Antibody variants against a Paenibacillus PTS EIIB type-2 domain-containing protein

The target is a PTS EIIB type-2 domain-containing protein from Paenibacillus: MRKIIVVCNSGLGTSIMIRMNVEALLKEFGLKAWVEHTDVTSMEAHDADLIIGSSYILDSLDSISGIEMIGLEDLIDRQYLKKMLTESTTFQLWVG

The starting antibody Fv, numbered sequentially along each chain: VH: EVQLVQSGAEVKKPGESLKISCKGSGYDFARYFIGWVRQMPGKGLEWMGIIYPSNSKIRYSPSFQGQVTISADKSISTAYLQWSSLKASDTAMYYCARTPGPYIRLYPYAYWGQGTLVTVSS VL: QSVLTQPPSVSGAPGQRVTISCTGSSSNIGGGYHVHWYQQLPGTAPKLLIYGYKFRASGVPDRFSGSKSGTSASLAITGLQSEDEADYYCQSFDRSLSIWVFGGGTKLTVL

Nothing here comes from a binding experiment; the structures and the outcomes are all predictions.

The first mutant puts aspartate in place of heavy-chain Tyr103, tyrosine in place of light-chain Phe93 and glutamine in place of light-chain Arg95. Predicted binding is far weaker than for the starting design, which remains the reference, meaning the best design so far. Tyr103 lies against target Ser55, Gly71 and Glu73, with a backbone hydrogen bond to Gly71 and a further hydrogen bond to Glu73. Phe93 covers target Ser65 and Gly66, and Arg95 meets target His46. The mutant cannot be placed reliably on the target. Trading a ring for a negative charge near Glu73 is a plausible cause, but the swaps are not tested separately.

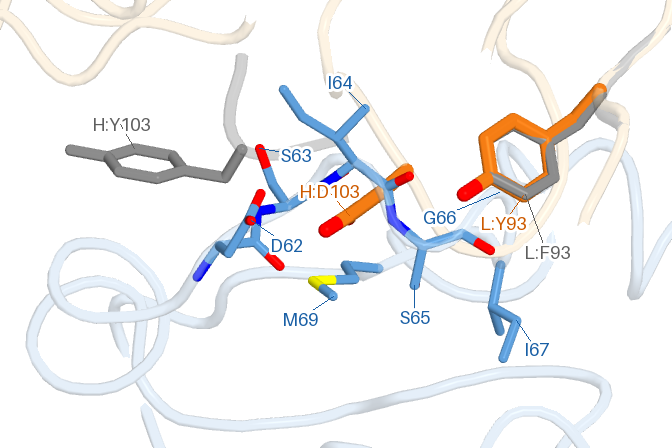
Aspartate at heavy-chain 103 and tyrosine at light-chain 93 are overlaid on the reference pose, with old side chains gray, new ones orange and target residues, including Ser65 and Gly66, blue. These views use one predicted model apiece and draw its polar contacts as dashes; a bond that most other predictions lack is treated as absent in the text.

With valine in place of heavy-chain Arg105, predicted binding is reduced, and the swap is dropped. The arginine forms a salt bridge with target Asp59, rests on target Leu58 and Met69, and hydrogen-bonds to the backbones of both. The mutant's pose is uncertain, but valine is short and uncharged, so it probably lacks the reach and cannot replace the salt bridge.

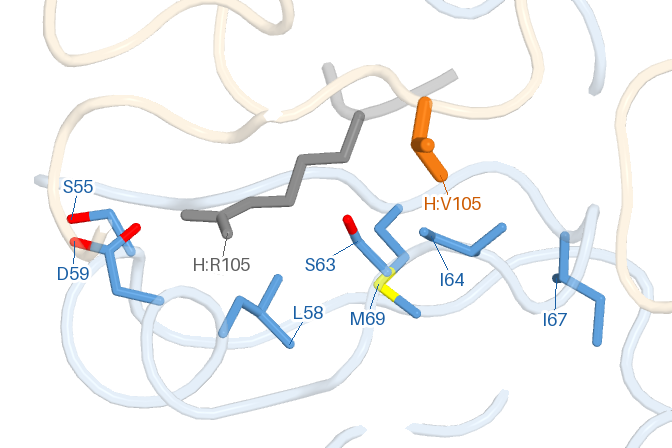
Valine at heavy-chain 105 is overlaid on the reference pose near target Leu58, Asp59 and Met69.

Another mutant has, in the heavy chain, glutamine in place of Arg31, proline in place of Ile50 and tyrosine in place of Arg105. Predicted binding is greatly reduced, so the reference stands. Arg31 only grazes target Ser55, Asp59 and Glu73, while Ile50 sits against target Ile64. No dependable pose emerges. Tyrosine cannot make the Arg105 salt bridge either, and proline may distort its strand, although each swap's share is unknown.

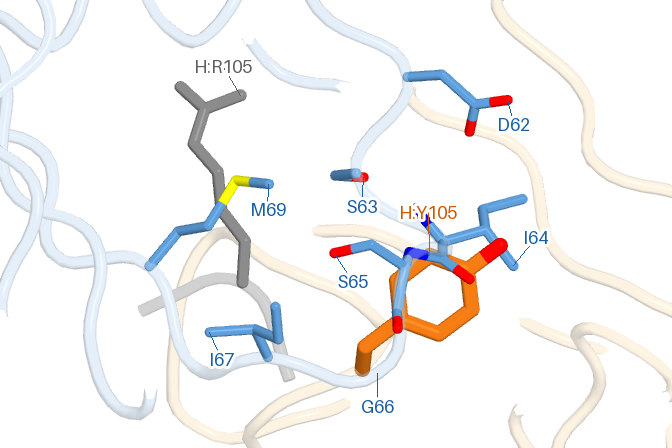
Tyrosine at heavy-chain 105 is overlaid on the reference pose with target Ser63, Ile64, Ile67 and Met69.

Leucine in place of light-chain Phe55 improves predicted binding, and this mutant becomes the reference. Both side chains lie against Gln92 and Leu93 on a target helix, so the contacts alone do not explain the gain. Leucine may fit that surface more comfortably than a rigid ring while keeping it covered.

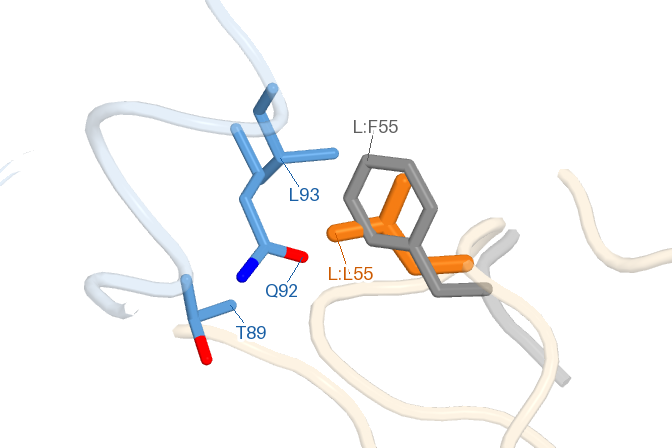
Leucine replaces light-chain Phe55 beside target Thr89, Gln92 and Leu93.

Next come leucine in place of heavy-chain Ile50, histidine in place of light-chain Phe93 and methionine in place of light-chain Ser98. Predicted binding is essentially unchanged, and none is kept. Leu50 meets target Ile64 more fully than the reference's isoleucine, His93 still covers target Ser65 and Gly66, and Met98 gives up serine's faint touch on Ile64. Elsewhere, heavy-chain Tyr103 loses its backbone bond to target Gly71 and its contact with target Met84, and heavy-chain Ile104 leaves target Glu87. Gains and losses may offset each other.

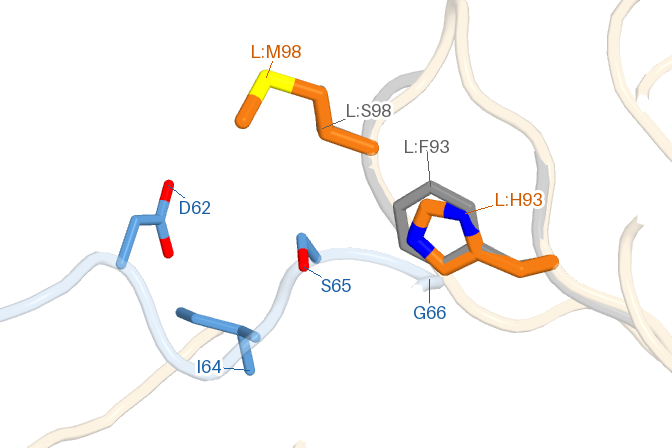
Histidine at light-chain 93 and methionine at light-chain 98 appear with target Ile64, Ser65 and Gly66.

Asparagine in place of heavy-chain Arg59 leaves predicted binding about the same, and the arginine stays. Either residue leans on target Ile64. Heavy-chain Lys57 picks up a contact with target Asp62, while heavy-chain Ile104 loses target Glu87. A long, positive side chain therefore seems dispensable at position 59.

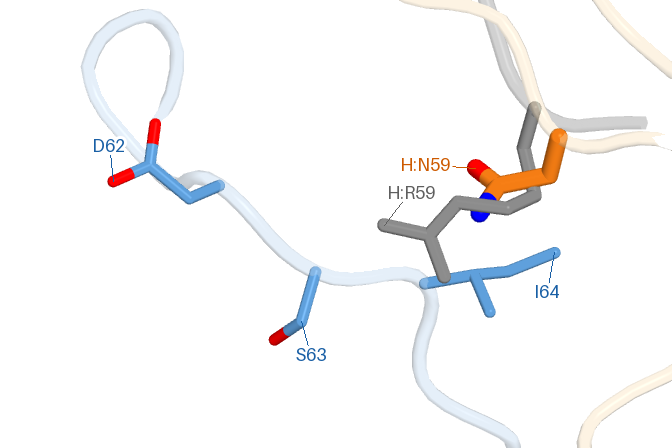
Asparagine replaces heavy-chain Arg59 near target Asp62, Ser63 and Ile64.

With serine in place of heavy-chain Tyr103, asparagine in place of heavy-chain Tyr107 and asparagine in place of light-chain Gly52, predicted binding is much weaker, and the mutant is set aside. In the reference, Tyr103 hydrogen-bonds to target Gly71 and Glu73 and reaches target Met84. Tyr107 rests on target Ile67, and Gly52 skims target Thr89 and Leu93. The mutant has no trustworthy placement. Removing two rings from the CDR-H3 loop may cost both contact area and shape, and there may be little room for a side chain at position 52.

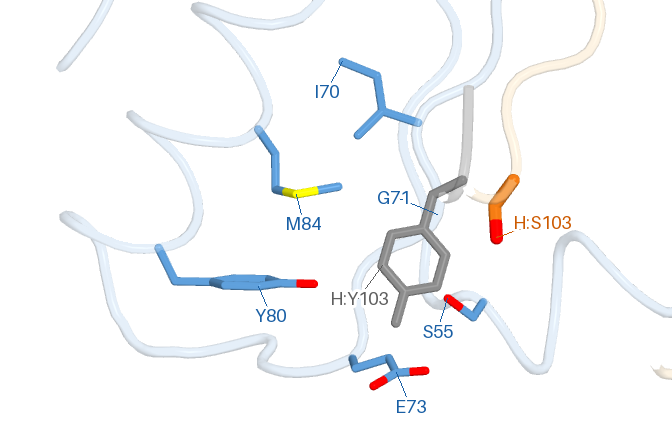
Serine at heavy-chain 103 is overlaid on the reference pose near target Gly71, Glu73 and Met84.

For asparagine in place of heavy-chain Lys57, predicted binding is effectively unchanged, so the reference keeps lysine. Lysine hydrogen-bonds to the backbone of target Asp59 and Leu61, whereas the shorter asparagine just brushes target Leu61, Asp62 and Ser63. Those bonds apparently add little, perhaps because water serves the backbone equally well.

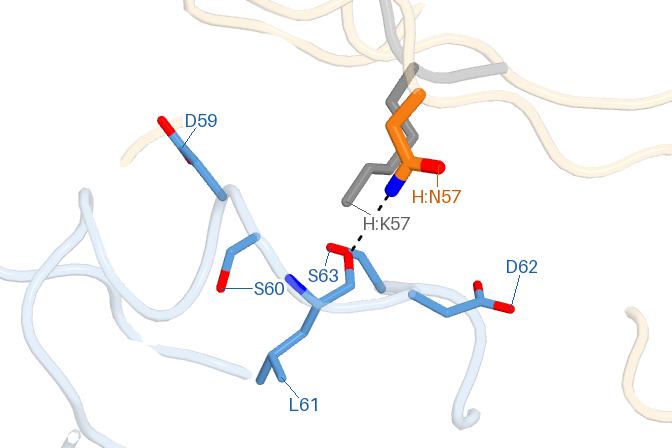
Asparagine replaces heavy-chain Lys57 alongside target Asp59 through Ser63.

Asparagine in place of light-chain His34 makes predicted binding weaker and is not retained. Histidine fits against target Thr89 and Thr90 and hydrogen-bonds to the latter. Asparagine makes only glancing contact with target Thr89 and Leu93. Although it can also form hydrogen bonds, it seems too short to make this one, and it lacks the ring's surface.

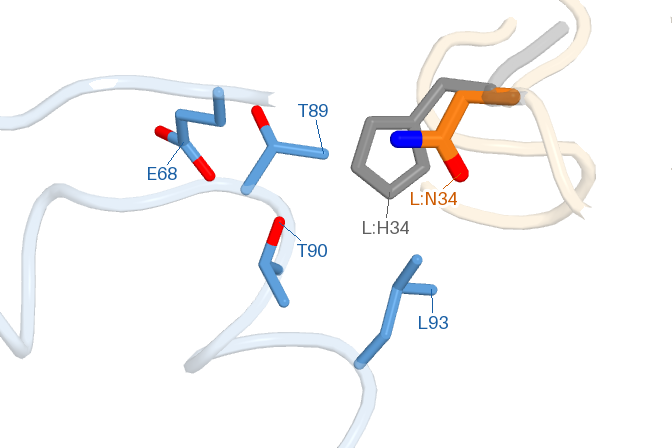
Asparagine replaces light-chain His34 near target Thr89, Thr90 and Leu93.

The next mutant carries glutamate in place of heavy-chain Lys57, leucine in place of light-chain Lys54 and valine in place of light-chain Ser98. Predicted binding is reduced, and the reference holds. Glu57 trades lysine's hydrogen bonds for one to the backbone of target Ser63 and a contact with target Ile64, but brings its negative charge close to target Asp62. Leu54 keeps the contact with target Leu93, and Val98 stays marginal at Ile64. Since neutral asparagine is tolerated at 57, repulsion is a reasonable inference, though the light-chain swaps may contribute.

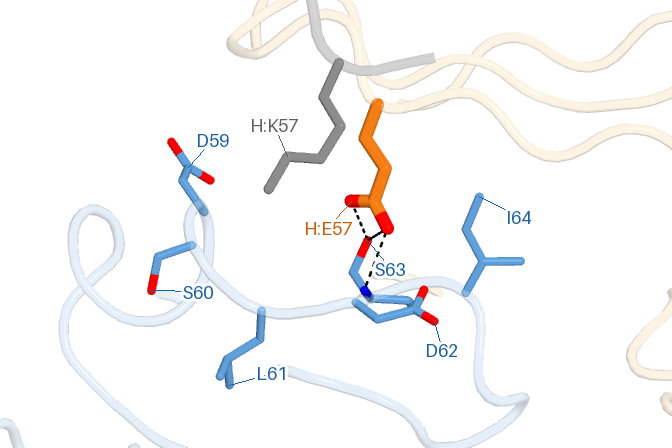
Glutamate replaces heavy-chain Lys57 near target Asp62, Ser63 and Ile64.

With leucine in place of heavy-chain Ser54, phenylalanine in place of heavy-chain Pro108 and alanine in place of light-chain Ile99, predicted binding is stronger, and all three enter the reference. None of the old residues touches the target consistently, and of the new ones only Phe108 does so, lightly, at target Thr89. Heavy-chain Ile104 gains a contact with target Ile70. The benefit may be indirect, through the way CDR-H3 sits, and cannot be assigned to one swap.

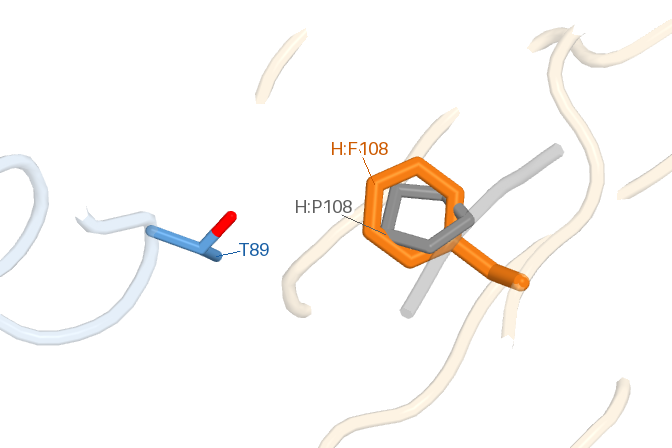
Phenylalanine replaces heavy-chain Pro108 near target Thr89.

Threonine in place of light-chain Leu55 sharply reduces predicted binding, so leucine stays. Where leucine nestles against target Gln92 and Leu93, threonine hardly reaches Leu93. Together with the phenylalanine result, this suggests that the site favors a sizeable nonpolar side chain, with leucine the better fit.

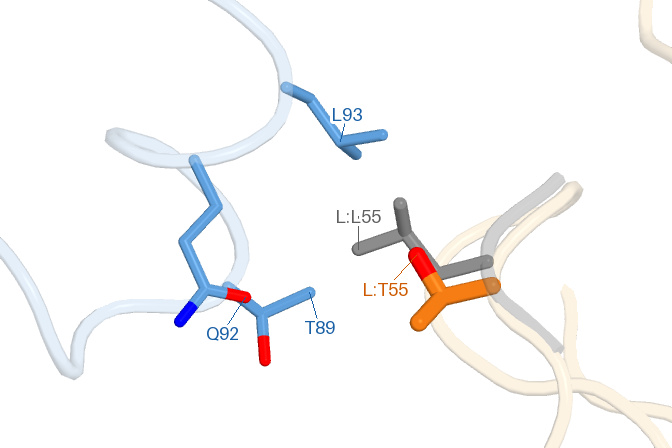
Threonine replaces light-chain Leu55 beside target Thr89, Gln92 and Leu93.

A further mutant has valine in place of heavy-chain Tyr103, glycine in place of light-chain Tyr33 and tyrosine in place of light-chain Leu55. Predicted binding is far weaker, and nothing is carried forward. In the reference, Tyr103 pairs with the backbone of target Gly71 and contacts target Met84, Tyr33 covers target Gly66 and Ile67, and Leu55 meets target Gln92 and Leu93. The new contacts cannot be modelled with confidence. Losing two aromatic surfaces and returning a ring to position 55 could all play a part.

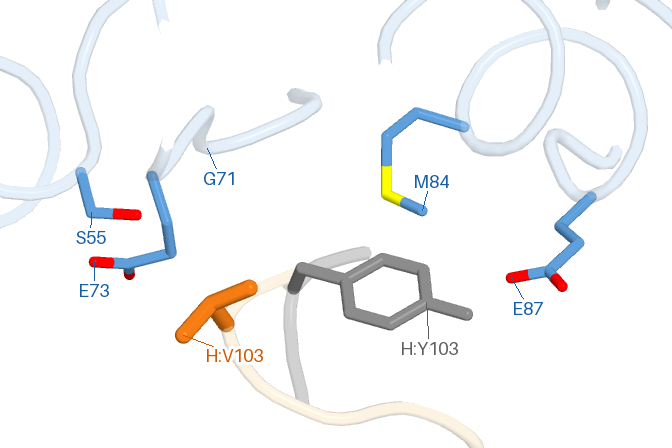
Valine at heavy-chain 103 is overlaid on the reference pose near target Gly71, Glu73 and Met84.

With leucine in place of heavy-chain Tyr107, predicted binding is about level, and the reference stays. Tyrosine lightly touches target Ser65 and Met69, and leucine is equally peripheral at target Ile64 and Ser65. New hydrogen bonds reach the target backbone, from heavy-chain Lys57 to Ser60 and Leu61 and from heavy-chain Arg59 to Ile64, without evident benefit.

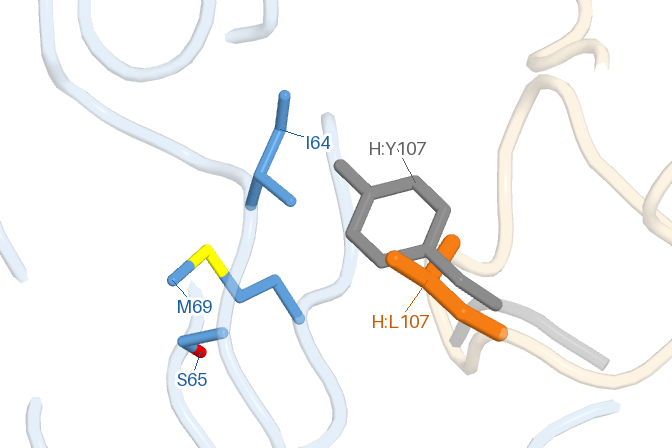
Leucine replaces heavy-chain Tyr107 near target Ile64, Ser65 and Met69.

With isoleucine in place of heavy-chain Tyr107, predicted binding is improved, and the swap is kept. Isoleucine itself only grazes target Ser65. Elsewhere, heavy-chain Ile50 closes onto target Ile64, heavy-chain Ile104 reaches target Met84, and heavy-chain Arg59 bonds to the Ile64 backbone. That bond also appears with leucine, so the added nonpolar contacts are the likelier explanation. Isoleucine branches closer to the backbone and may set the loop differently.

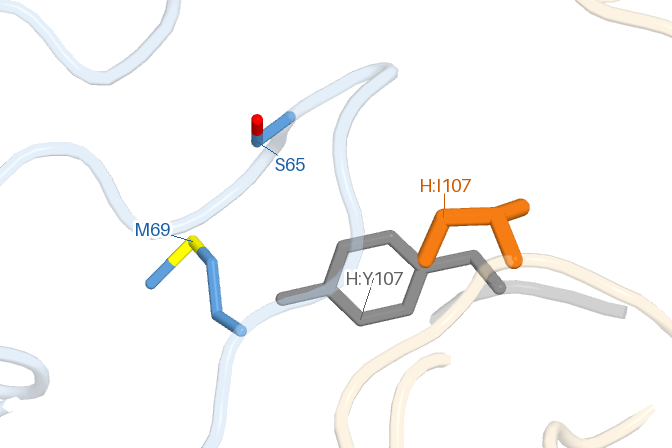
Isoleucine replaces heavy-chain Tyr107 near target Ser65 and Met69.

This mutant is the best overall, with predicted binding far stronger than at the start and a confidently modelled interface. It carries heavy-chain Leu54, Ile107 and Phe108 and light-chain Leu55 and Ala99.

Its sequence: VH: EVQLVQSGAEVKKPGESLKISCKGSGYDFARYFIGWVRQMPGKGLEWMGIIYPLNSKIRYSPSFQGQVTISADKSISTAYLQWSSLKASDTAMYYCARTPGPYIRLIFYAYWGQGTLVTVSS VL: QSVLTQPPSVSGAPGQRVTISCTGSSSNIGGGYHVHWYQQLPGTAPKLLIYGYKLRASGVPDRFSGSKSGTSASLAITGLQSEDEADYYCQSFDRSLSAWVFGGGTKLTVL

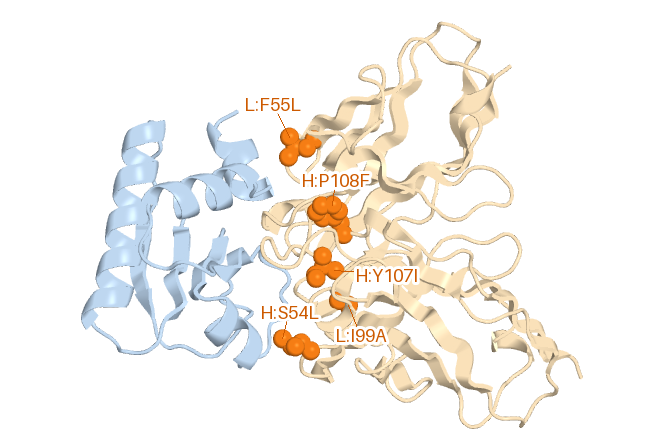
The whole complex shows the target in pale blue and the binder in pale orange, with side chains that differ from the start as orange spheres.

The predictions favor a binder whose CDR-H3 pairs, backbone to backbone, with the target strand at Met69 and Gly71. Heavy-chain 105 does best as arginine, bridging to target Asp59. Heavy-chain 103 probably needs its tyrosine against target Glu73 and Met84, although it is only ever replaced alongside other swaps. Heavy-chain Ile104 and Leu106, never varied, add nonpolar contact. Isoleucine is preferred at heavy-chain 107, and heavy-chain Leu54 and Phe108 with light-chain Ala99 are favored as a set.

Along target Thr89 to Leu93, the predictions favor a hydrogen-bonding histidine at light-chain 34 and leucine at light-chain 55. Heavy-chain 57 and 59 each tolerate asparagine. The things to avoid are short side chains at heavy-chain 103 and 105, small polar ones at light-chain 34 and 55, and probably negative charge near target Asp62 or Glu73.